Biochemist: The target is acetylglutamate kinase from Staphylococcaceae.

Its sequence is: MNYIVIKIGGSTLTELHETTIDDIAQLKQQDLHPIIIHGGGPFINQALEQQGVDSLFEDGLRVTTDEVMSITSQILIGKVNPQLVSKMNDENIQSIGLNGIDAKLFDVEPLNEKYGYVGEPININTAVIDHLTEEYIPVIASIGRHKTSRHLYNINADTLAYKIAQTLNAPIYLLSDIPGVMIDNKVKATLNSEHIKNYIEQEQIYGGMIPKVQDAISAIEYGCQKVVIAAGNEAHVVERIRTGKGIGTTIVL

The starting minibinder is: SDLERAQEALDDIFREFYRVYMNSPFANDGDAIPYATDYDYDILRRFRHLALRFLALQNRGVNTPADAREARDLARQFRDLLPRLRRRLAQ

Here is the predicted structure of the unmutated complex.
Amino acid sequence: MNYIVIKIGGSTLTELHETTIDDIAQLKQQDLHPIIIHGGGPFINQALEQQGVDSLFEDGLRVTTDEVMSITSQILIGKVNPQLVSKMNDENIQSIGLNGIDAKLFDVEPLNEKYGYVGEPININTAVIDHLTEEYIPVIASIGRHKTSRHLYNINADTLAYKIAQTLNAPIYLLSDIPGVMIDNKVKATLNSEHIKNYIEQEQIYGGMIPKVQDAISAIEYGCQKVVIAAGNEAHVVERIRTGKGIGTTIVL
Amino acid sequence: SDLERAQEALDDIFREFYRVYMNSPFANDGDAIPYATDYDYDILRRFRHLALRFLALQNRGVNTPADAREARDLARQFRDLLPRLRRRLAQ
Repeated sequence: MNYIVIKIGGSTLTELHETTIDDIAQLKQQDLHPIIIHGGGPFINQALEQQGVDSLFEDGLRVTTDEVMSITSQILIGKVNPQLVSKMNDENIQSIGLNGIDAKLFDVEPLNEKYGYVGEPININTAVIDHLTEEYIPVIASIGRHKTSRHLYNINADTLAYKIAQTLNAPIYLLSDIPGVMIDNKVKATLNSEHIKNYIEQEQIYGGMIPKVQDAISAIEYGCQKVVIAAGNEAHVVERIRTGKGIGTTIVL
Repeated sequence: SDLERAQEALDDIFREFYRVYMNSPFANDGDAIPYATDYDYDILRRFRHLALRFLALQNRGVNTPADAREARDLARQFRDLLPRLRRRLAQ
């Protein structure tokens, strides 16, 4: 099957251009099989603040305690996911919301005990994906269950999207607040691993962009076809990526 | 021209903004896990709102008088925010 993994960043969900969902629907008309992964960090943080949850921090990072994980699951599974599914279904799409628990879509392994219920996805169930994508567009929240402990774990949404794209040998579109990888104030249309290495050495790629581009290269090395980073608030961003009409940054080896 | 000068001014302030933004928790759309510092501080919410406008304008460029006004407004707001923002992000 011709899969396309589309990850929508948590902050980008509120600024997603109205044409993006229509473009996703049009992929099915072209015998393509979109799979939507989404984050939700800003929604979770807002809920924690509103409920006055006292946080524990380790090395400046929030520990995902039982209380944090309870709110996380309520927000991602009960609010963010169904709101996105509902919006997609307004565009005459049959989308279906799920997470790692549903149909045993994937398992989770703990990442590091000091950060609590934070994990990494393993064992992507491609048979479920194949079956669902024949008729539906899956919309996947980044939550899964650790099989032995039966606890729910939060997962980095980019990591989940990469794992699915690697397993399916699919391209991935990362829809973000950032319009692409910017060098000297301009979005670079194409970057390969040598460009990325040189730009990092020159401090032209820095901060949070470093792990983002390094993870993209790694994902392609492990089976992802390519990674495209583009702004989710741009009109027709999905169509423009697919047709090669000069948007975002395409990362290849 | 006035648009060219506005674009040059935007380019200068955007370089500083982008370095601050890429070193903030917002660089990954707020999806970093484990999550960084508490987002409930007024200064961090204001910065994210400002950042969305900054990124959009820089990507499309200064093409109209309205864009030039937006560039000046963004620069002013960023300069006003920057000292407090740097103190917060260093924590």

Structural biologist: All structures and binding effects here, however plausible, are computed rather than measured.

Biochemist: With the starting binder as the reference, what does Asp31Glu do in its loop?

Structural biologist: Predicted binding is essentially unchanged. Asp31 forms a salt bridge with target Lys7 and hydrogen-bonds to the backbone of Gly10, Gly40 and Gly41. The longer glutamate keeps the Gly10 and Gly41 bonds, while binder Asp29 takes over Lys7, which may compensate. The reference stays.

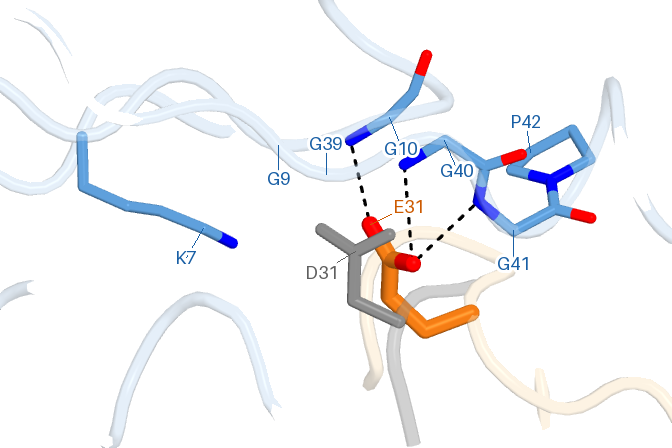
Asp31Glu, with the old side chain gray, the new one orange, and target residues including Lys7, Gly10 and Gly41 blue. In every panel, a dashed line is a polar contact in that particular model; the description keeps to bonds found in a majority of the models.

Biochemist: What about Arg19Met/Tyr35Phe, in the first helix and the loop?

Structural biologist: That mutant is predicted to bind far more weakly. Methionine still lies against target Tyr206, as arginine does. Tyr35, however, touches target Gly41 and Ile44 and hydrogen-bonds to Arg62 and Asn154, whereas phenylalanine, lacking the hydroxyl, finds no stable partner. The binder also shifts, and neither substitution can be blamed alone.

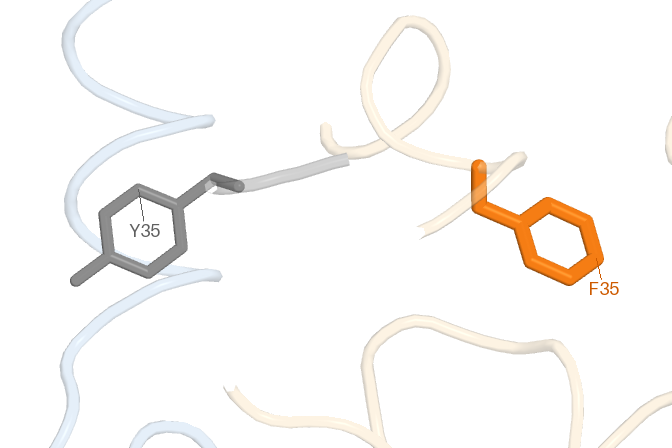
Tyr35Phe, with the old binder overlaid on the new pose and no target residue near enough to draw.

Biochemist: And Phe14Asn/Asp40Glu, one in each helix?

Structural biologist: A large predicted loss. In the reference, Phe14 rests against target Met182 and Asn185, and binder Asp40 sits near the like-charged target Glu49. The mutant cannot be placed reliably, so its contacts are unknown. Losing the aromatic ring while keeping the charge repulsion is a plausible cause.

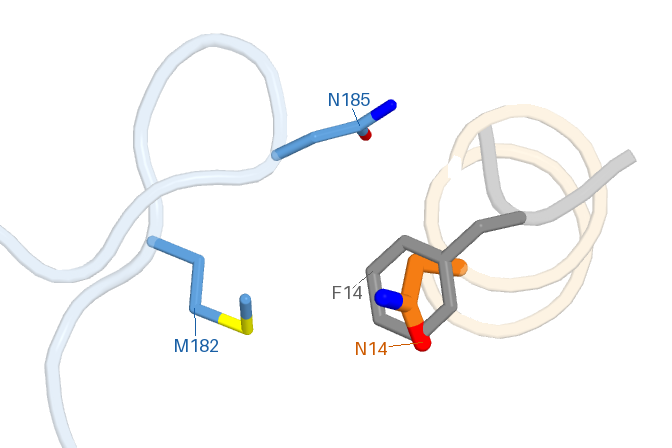
Phe14Asn, overlaid on the earlier pose beside target Met182 and Asn185.

Biochemist: How does Arg19Pro fare?

Structural biologist: It is about level by the score. Proline preserves the contact with target Tyr206, although binder Ile33 and Pro34 lose some of theirs. Proline often strains a helix, but the result suggests that arginine's charge is dispensable here. The reference keeps Arg19.

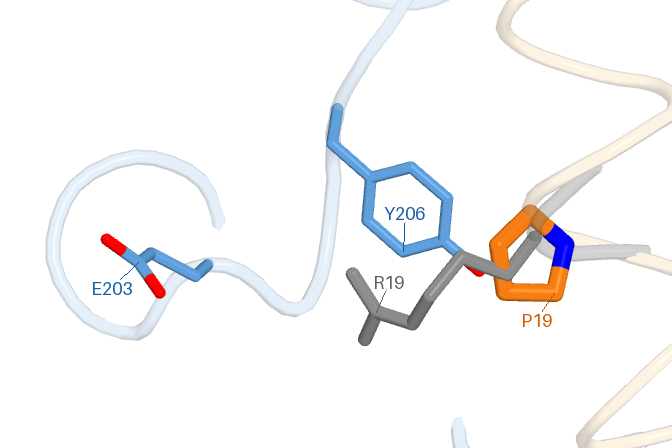
Arg19Pro with target Glu203 and Tyr206.

Biochemist: What happens with Ala51Ile, in the second helix?

Structural biologist: It is predicted to strengthen binding, and becomes the reference. Alanine makes no lasting contact, while isoleucine reaches target Pro179 and Met182. The larger hydrophobic side chain probably fills space over this nonpolar patch, which binder Phe14 also touches. Elsewhere, binder Tyr41 gains contact with target Pro42 and Asn45.

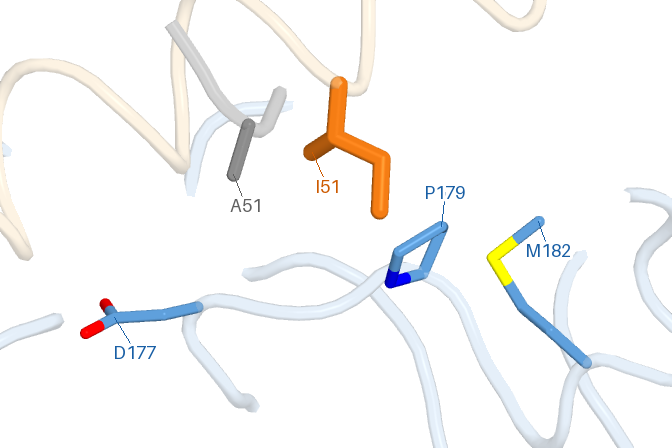
Ala51Ile, with the old binder overlaid on the new pose, near target Asp177, Pro179 and Met182.

Biochemist: On that background, what does Arg19Leu/Arg48Asp do?

Structural biologist: The pair is computed to be unfavorable. Leucine still meets target Tyr206. Arg48, in the binder's second helix, forms salt bridges with target Glu15 and Asp177 and hydrogen bonds with Ser11 and Thr14. Aspartate instead puts a negative charge beside both carboxylates, and the binder moves. Repulsion is the likely explanation, though this pair does not isolate it.

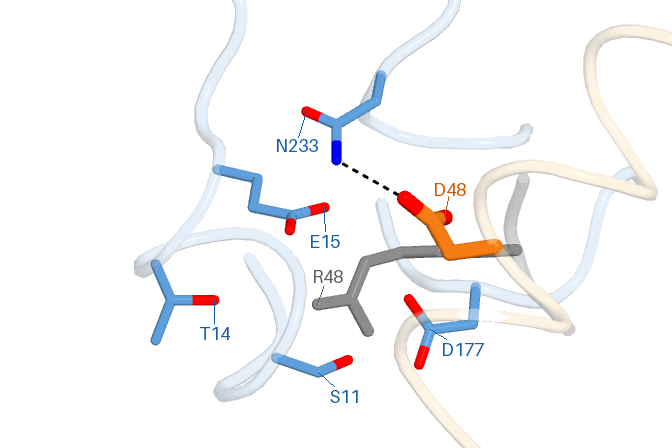
Arg48Asp among target Ser11, Thr14, Glu15, Asp177 and Asn233.

Biochemist: What about Asn23His, in the first helix?

Structural biologist: There is no appreciable predicted change. Asparagine only grazes target Tyr206 and Gly207. The histidine ring makes fuller contact with both, but apparently adds little, and it is not retained.

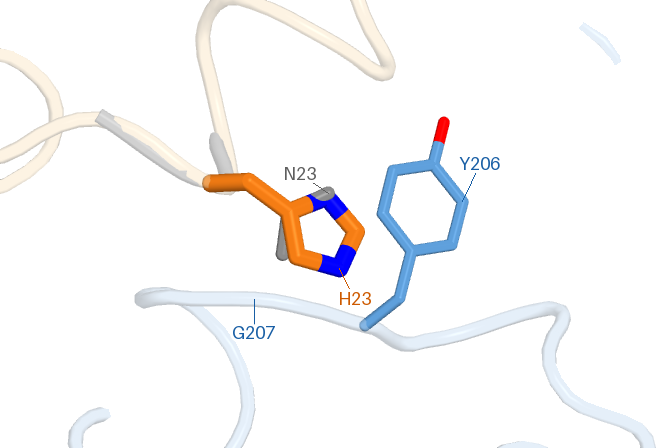
Asn23His beside target Tyr206 and Gly207.

Biochemist: And His49Arg, in the second?

Structural biologist: It is computed to be neutral, so His49 stays. A hydrogen bond to target Glu15 becomes a salt bridge. Binder Arg48 already pairs with that glutamate, which may limit the value of another positive charge.

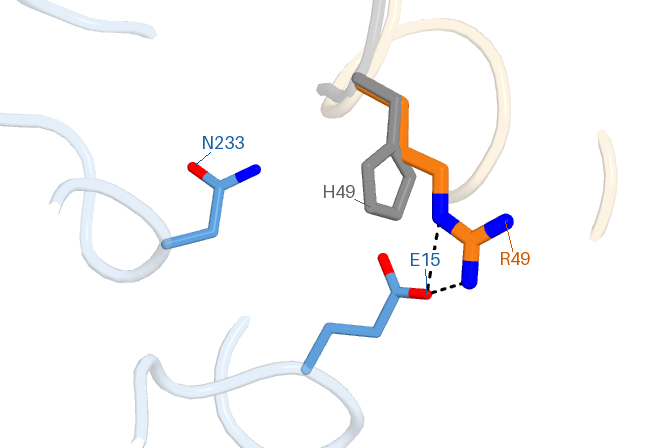
His49Arg with target Glu15 and Asn233.

Biochemist: Back in the loop, how does Thr37Glu compare?

Structural biologist: It is predicted to bind about as well as the reference, which stands. Threonine touches target Phe57 and Arg62. Glutamate keeps Phe57 and trades Arg62 for a hydrogen bond between its backbone and that of Gly60, seemingly an even exchange.

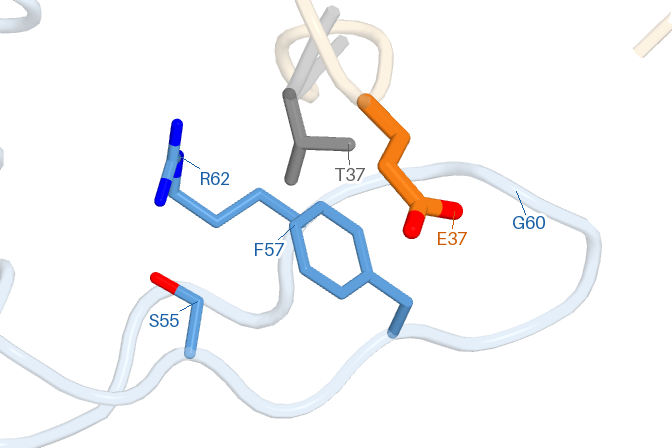
Thr37Glu near target Ser55, Phe57, Gly60 and Arg62.

Biochemist: What comes of Phe14Gln/Phe54Leu?

Structural biologist: It is predicted to weaken binding greatly. Both phenylalanines, one from each helix, lean on target Asn185, and Phe14 also covers target Met182. Glutamine keeps only Asn185, and leucine has no persistent contact. This target loop seems to favor broad nonpolar faces, though the two effects cannot be separated.

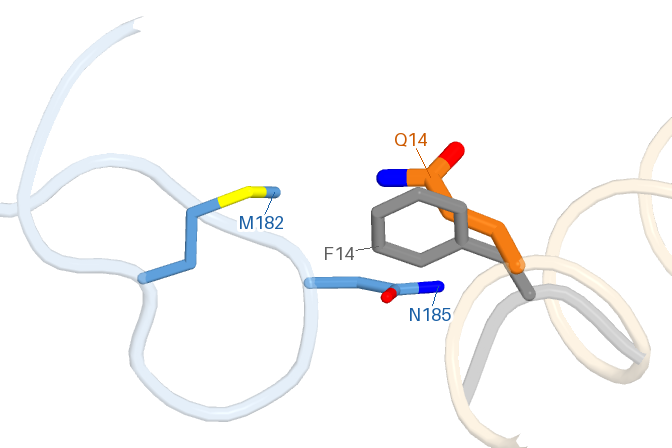
Phe14Gln beside target Met182 and Asn185.

Biochemist: And Phe14Lys on its own?

Structural biologist: This is strongly unfavorable by the score. No dependable binding arrangement emerges, so there are no new contacts to read. The loss now belongs to position 14 alone, and all three mutants there fit the inference that a polar or charged side chain cannot replace the ring against target Met182.

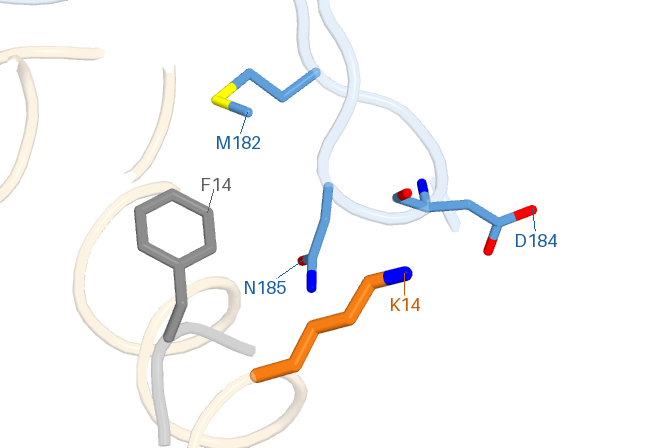
Phe14Lys, overlaid on the earlier pose near target Met182, Asp184 and Asn185.

Biochemist: What does Phe47Trp do in the second helix?

Structural biologist: Predicted binding hardly moves. Phenylalanine just brushes target Ile178, whereas tryptophan lies against Asp177 and hydrogen-bonds to its backbone. Binder Arg48 meanwhile loses its salt bridge to that aspartate, perhaps cancelling the benefit. Phe47 stays.

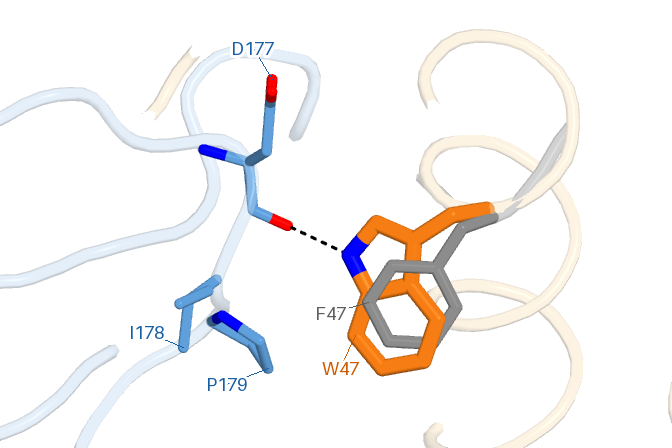
Phe47Trp with target Asp177, Ile178 and Pro179.

Biochemist: What about Tyr35Phe by itself?

Structural biologist: It ties with the reference by the score and is not kept. The ring leaves target Gly41 and Ile44 for Leu61, Leu111 and Tyr115. In this reference, binder Tyr35 already lacks its earlier hydrogen bonds, so the hydroxyl may have little to offer. Because the background differs, this does not settle the cause of the Arg19Met/Tyr35Phe result.

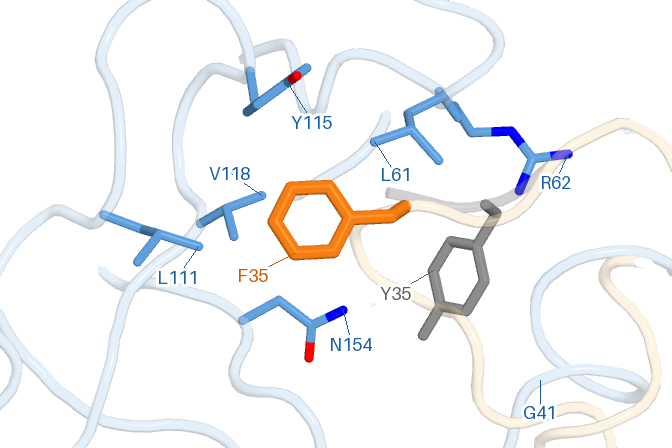
Tyr35Phe amid target residues including Gly41, Leu61, Leu111 and Tyr115.

Biochemist: And Tyr21Gln, in the first helix?

Structural biologist: The mutant is predicted to bind much more weakly. Tyrosine sits against target Ile178, and with glutamine the binder has no trustworthy placement. A flexible amide is probably a poor substitute for a ring on that hydrophobic side chain, although the tyrosine might also support the binder's own fold.

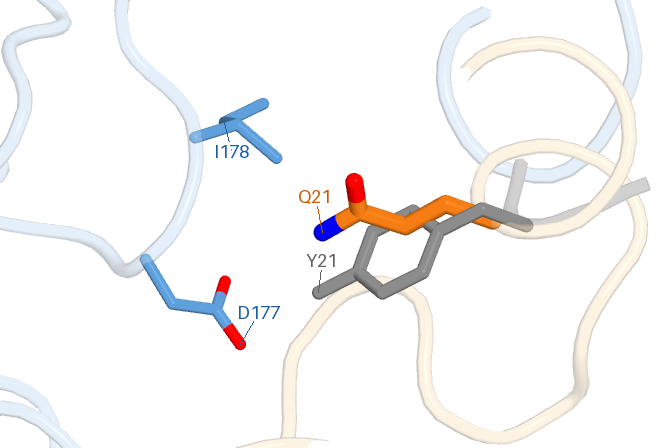
Tyr21Gln beside target Asp177 and Ile178.

Biochemist: How does Asp31Glu/Leu55Val turn out?

Structural biologist: It gives a predicted gain and becomes the reference. Glu31 hydrogen-bonds to the backbone of target Gly10 and Gly41, giving up aspartate's salt bridge to Lys7. Val55, in the binder's second helix, touches target Pro179 and Val187 just as leucine does. Binder Phe54 gains contact with target Met182 as binder Ile51 loses it. Asp31Glu alone is neutral in the starting design, hinting at valine or the combination, but the contacts offer no clear explanation.

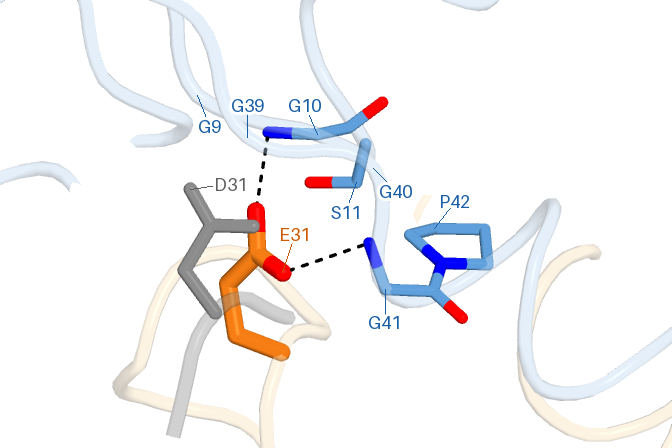
Asp31Glu with target residues including Gly10, Ser11, Gly40 and Gly41.

Biochemist: From there, what does Glu31Thr/Thr37His do?

Structural biologist: It brings a predicted loss. Position 37 only skims target Glu49 with either side chain. Thr31 loses the bonds to the target's glycines and lies loosely near its Asn154, while binder Asp29 loses hydrogen bonds to target Ser11 and Ser176. Backbone amides in glycine-rich loops suit an anion, so removing the carboxylate is the likelier cause.

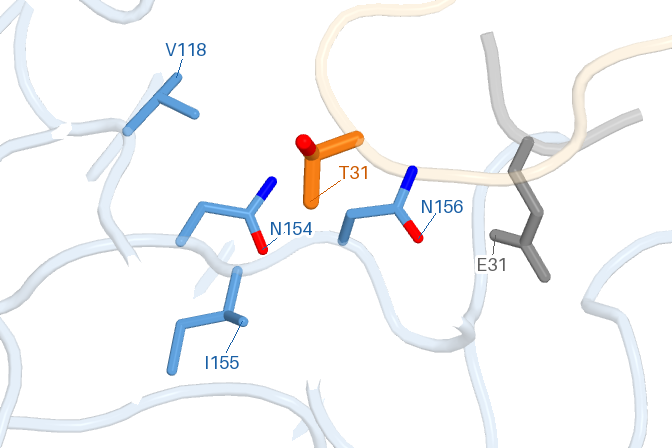
Glu31Thr, with the old binder overlaid on the new pose, near target Val118, Asn154, Ile155 and Asn156.

Biochemist: And Tyr35Asn/Tyr39Asp?

Structural biologist: This mutant is predicted to bind more tightly, and both substitutions are kept. Tyr35 by now has only glancing contacts around target Ser55 and Phe57, whereas the compact asparagine hydrogen-bonds to the Ser55 backbone. Binder Ala36 also gains contact with target Asn45. Position 39, in the second helix, has no consistent partner before or after. The new bond may help, but its share is not isolated.

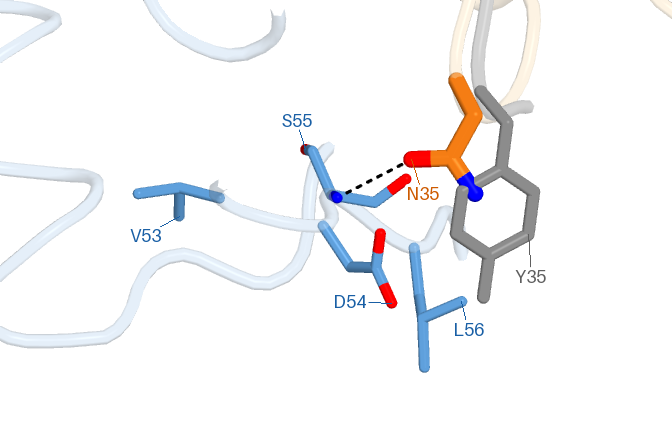
Tyr35Asn with target Val53, Asp54, Ser55 and Leu56.

Biochemist: Which design is best overall?

Structural biologist: The one carrying Asp31Glu/Tyr35Asn/Tyr39Asp/Ala51Ile/Leu55Val. It is far superior to the start by the score, and its interface is modelled with confidence.

Its sequence is: SDLERAQEALDDIFREFYRVYMNSPFANDGEAIPNATDDDYDILRRFRHLILRFVALQNRGVNTPADAREARDLARQFRDLLPRLRRRLAQ

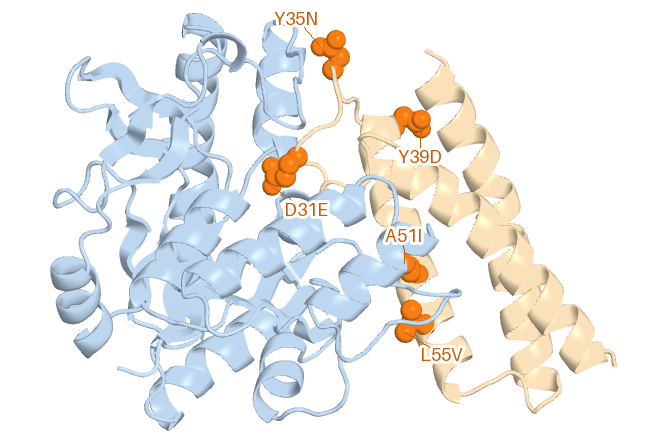
The final complex, with the target pale blue, the binder pale orange, and side chains that differ from the start as orange spheres.

Biochemist: So what does this target want from a binder?

Structural biologist: The predictions favor nonpolar cover over target Ile178, Pro179, Met182 and Val187. On the binder, that means aromatic rings at 14 and 21, probably also 54, and aliphatic side chains such as isoleucine at 51 and valine at 55.

On the polar side, where the evidence comes mostly from paired substitutions, they favor a carboxylate at binder position 31 for the target's glycine-rich loops, and arginine at 48 facing target Glu15 and Asp177. Asparagine at binder position 35 is favored together with aspartate at 39. Binder Met22 and Asp29 also make extensive contacts, though no mutant tests them.

The predictions argue against polar replacements at 14 or 21, and probably against a negative charge at 48 or losing the one at 31. Added contacts at binder positions 23, 37, 47 and 49 bring no predicted gain, so a new interaction needs weighing against whatever it displaces or duplicates.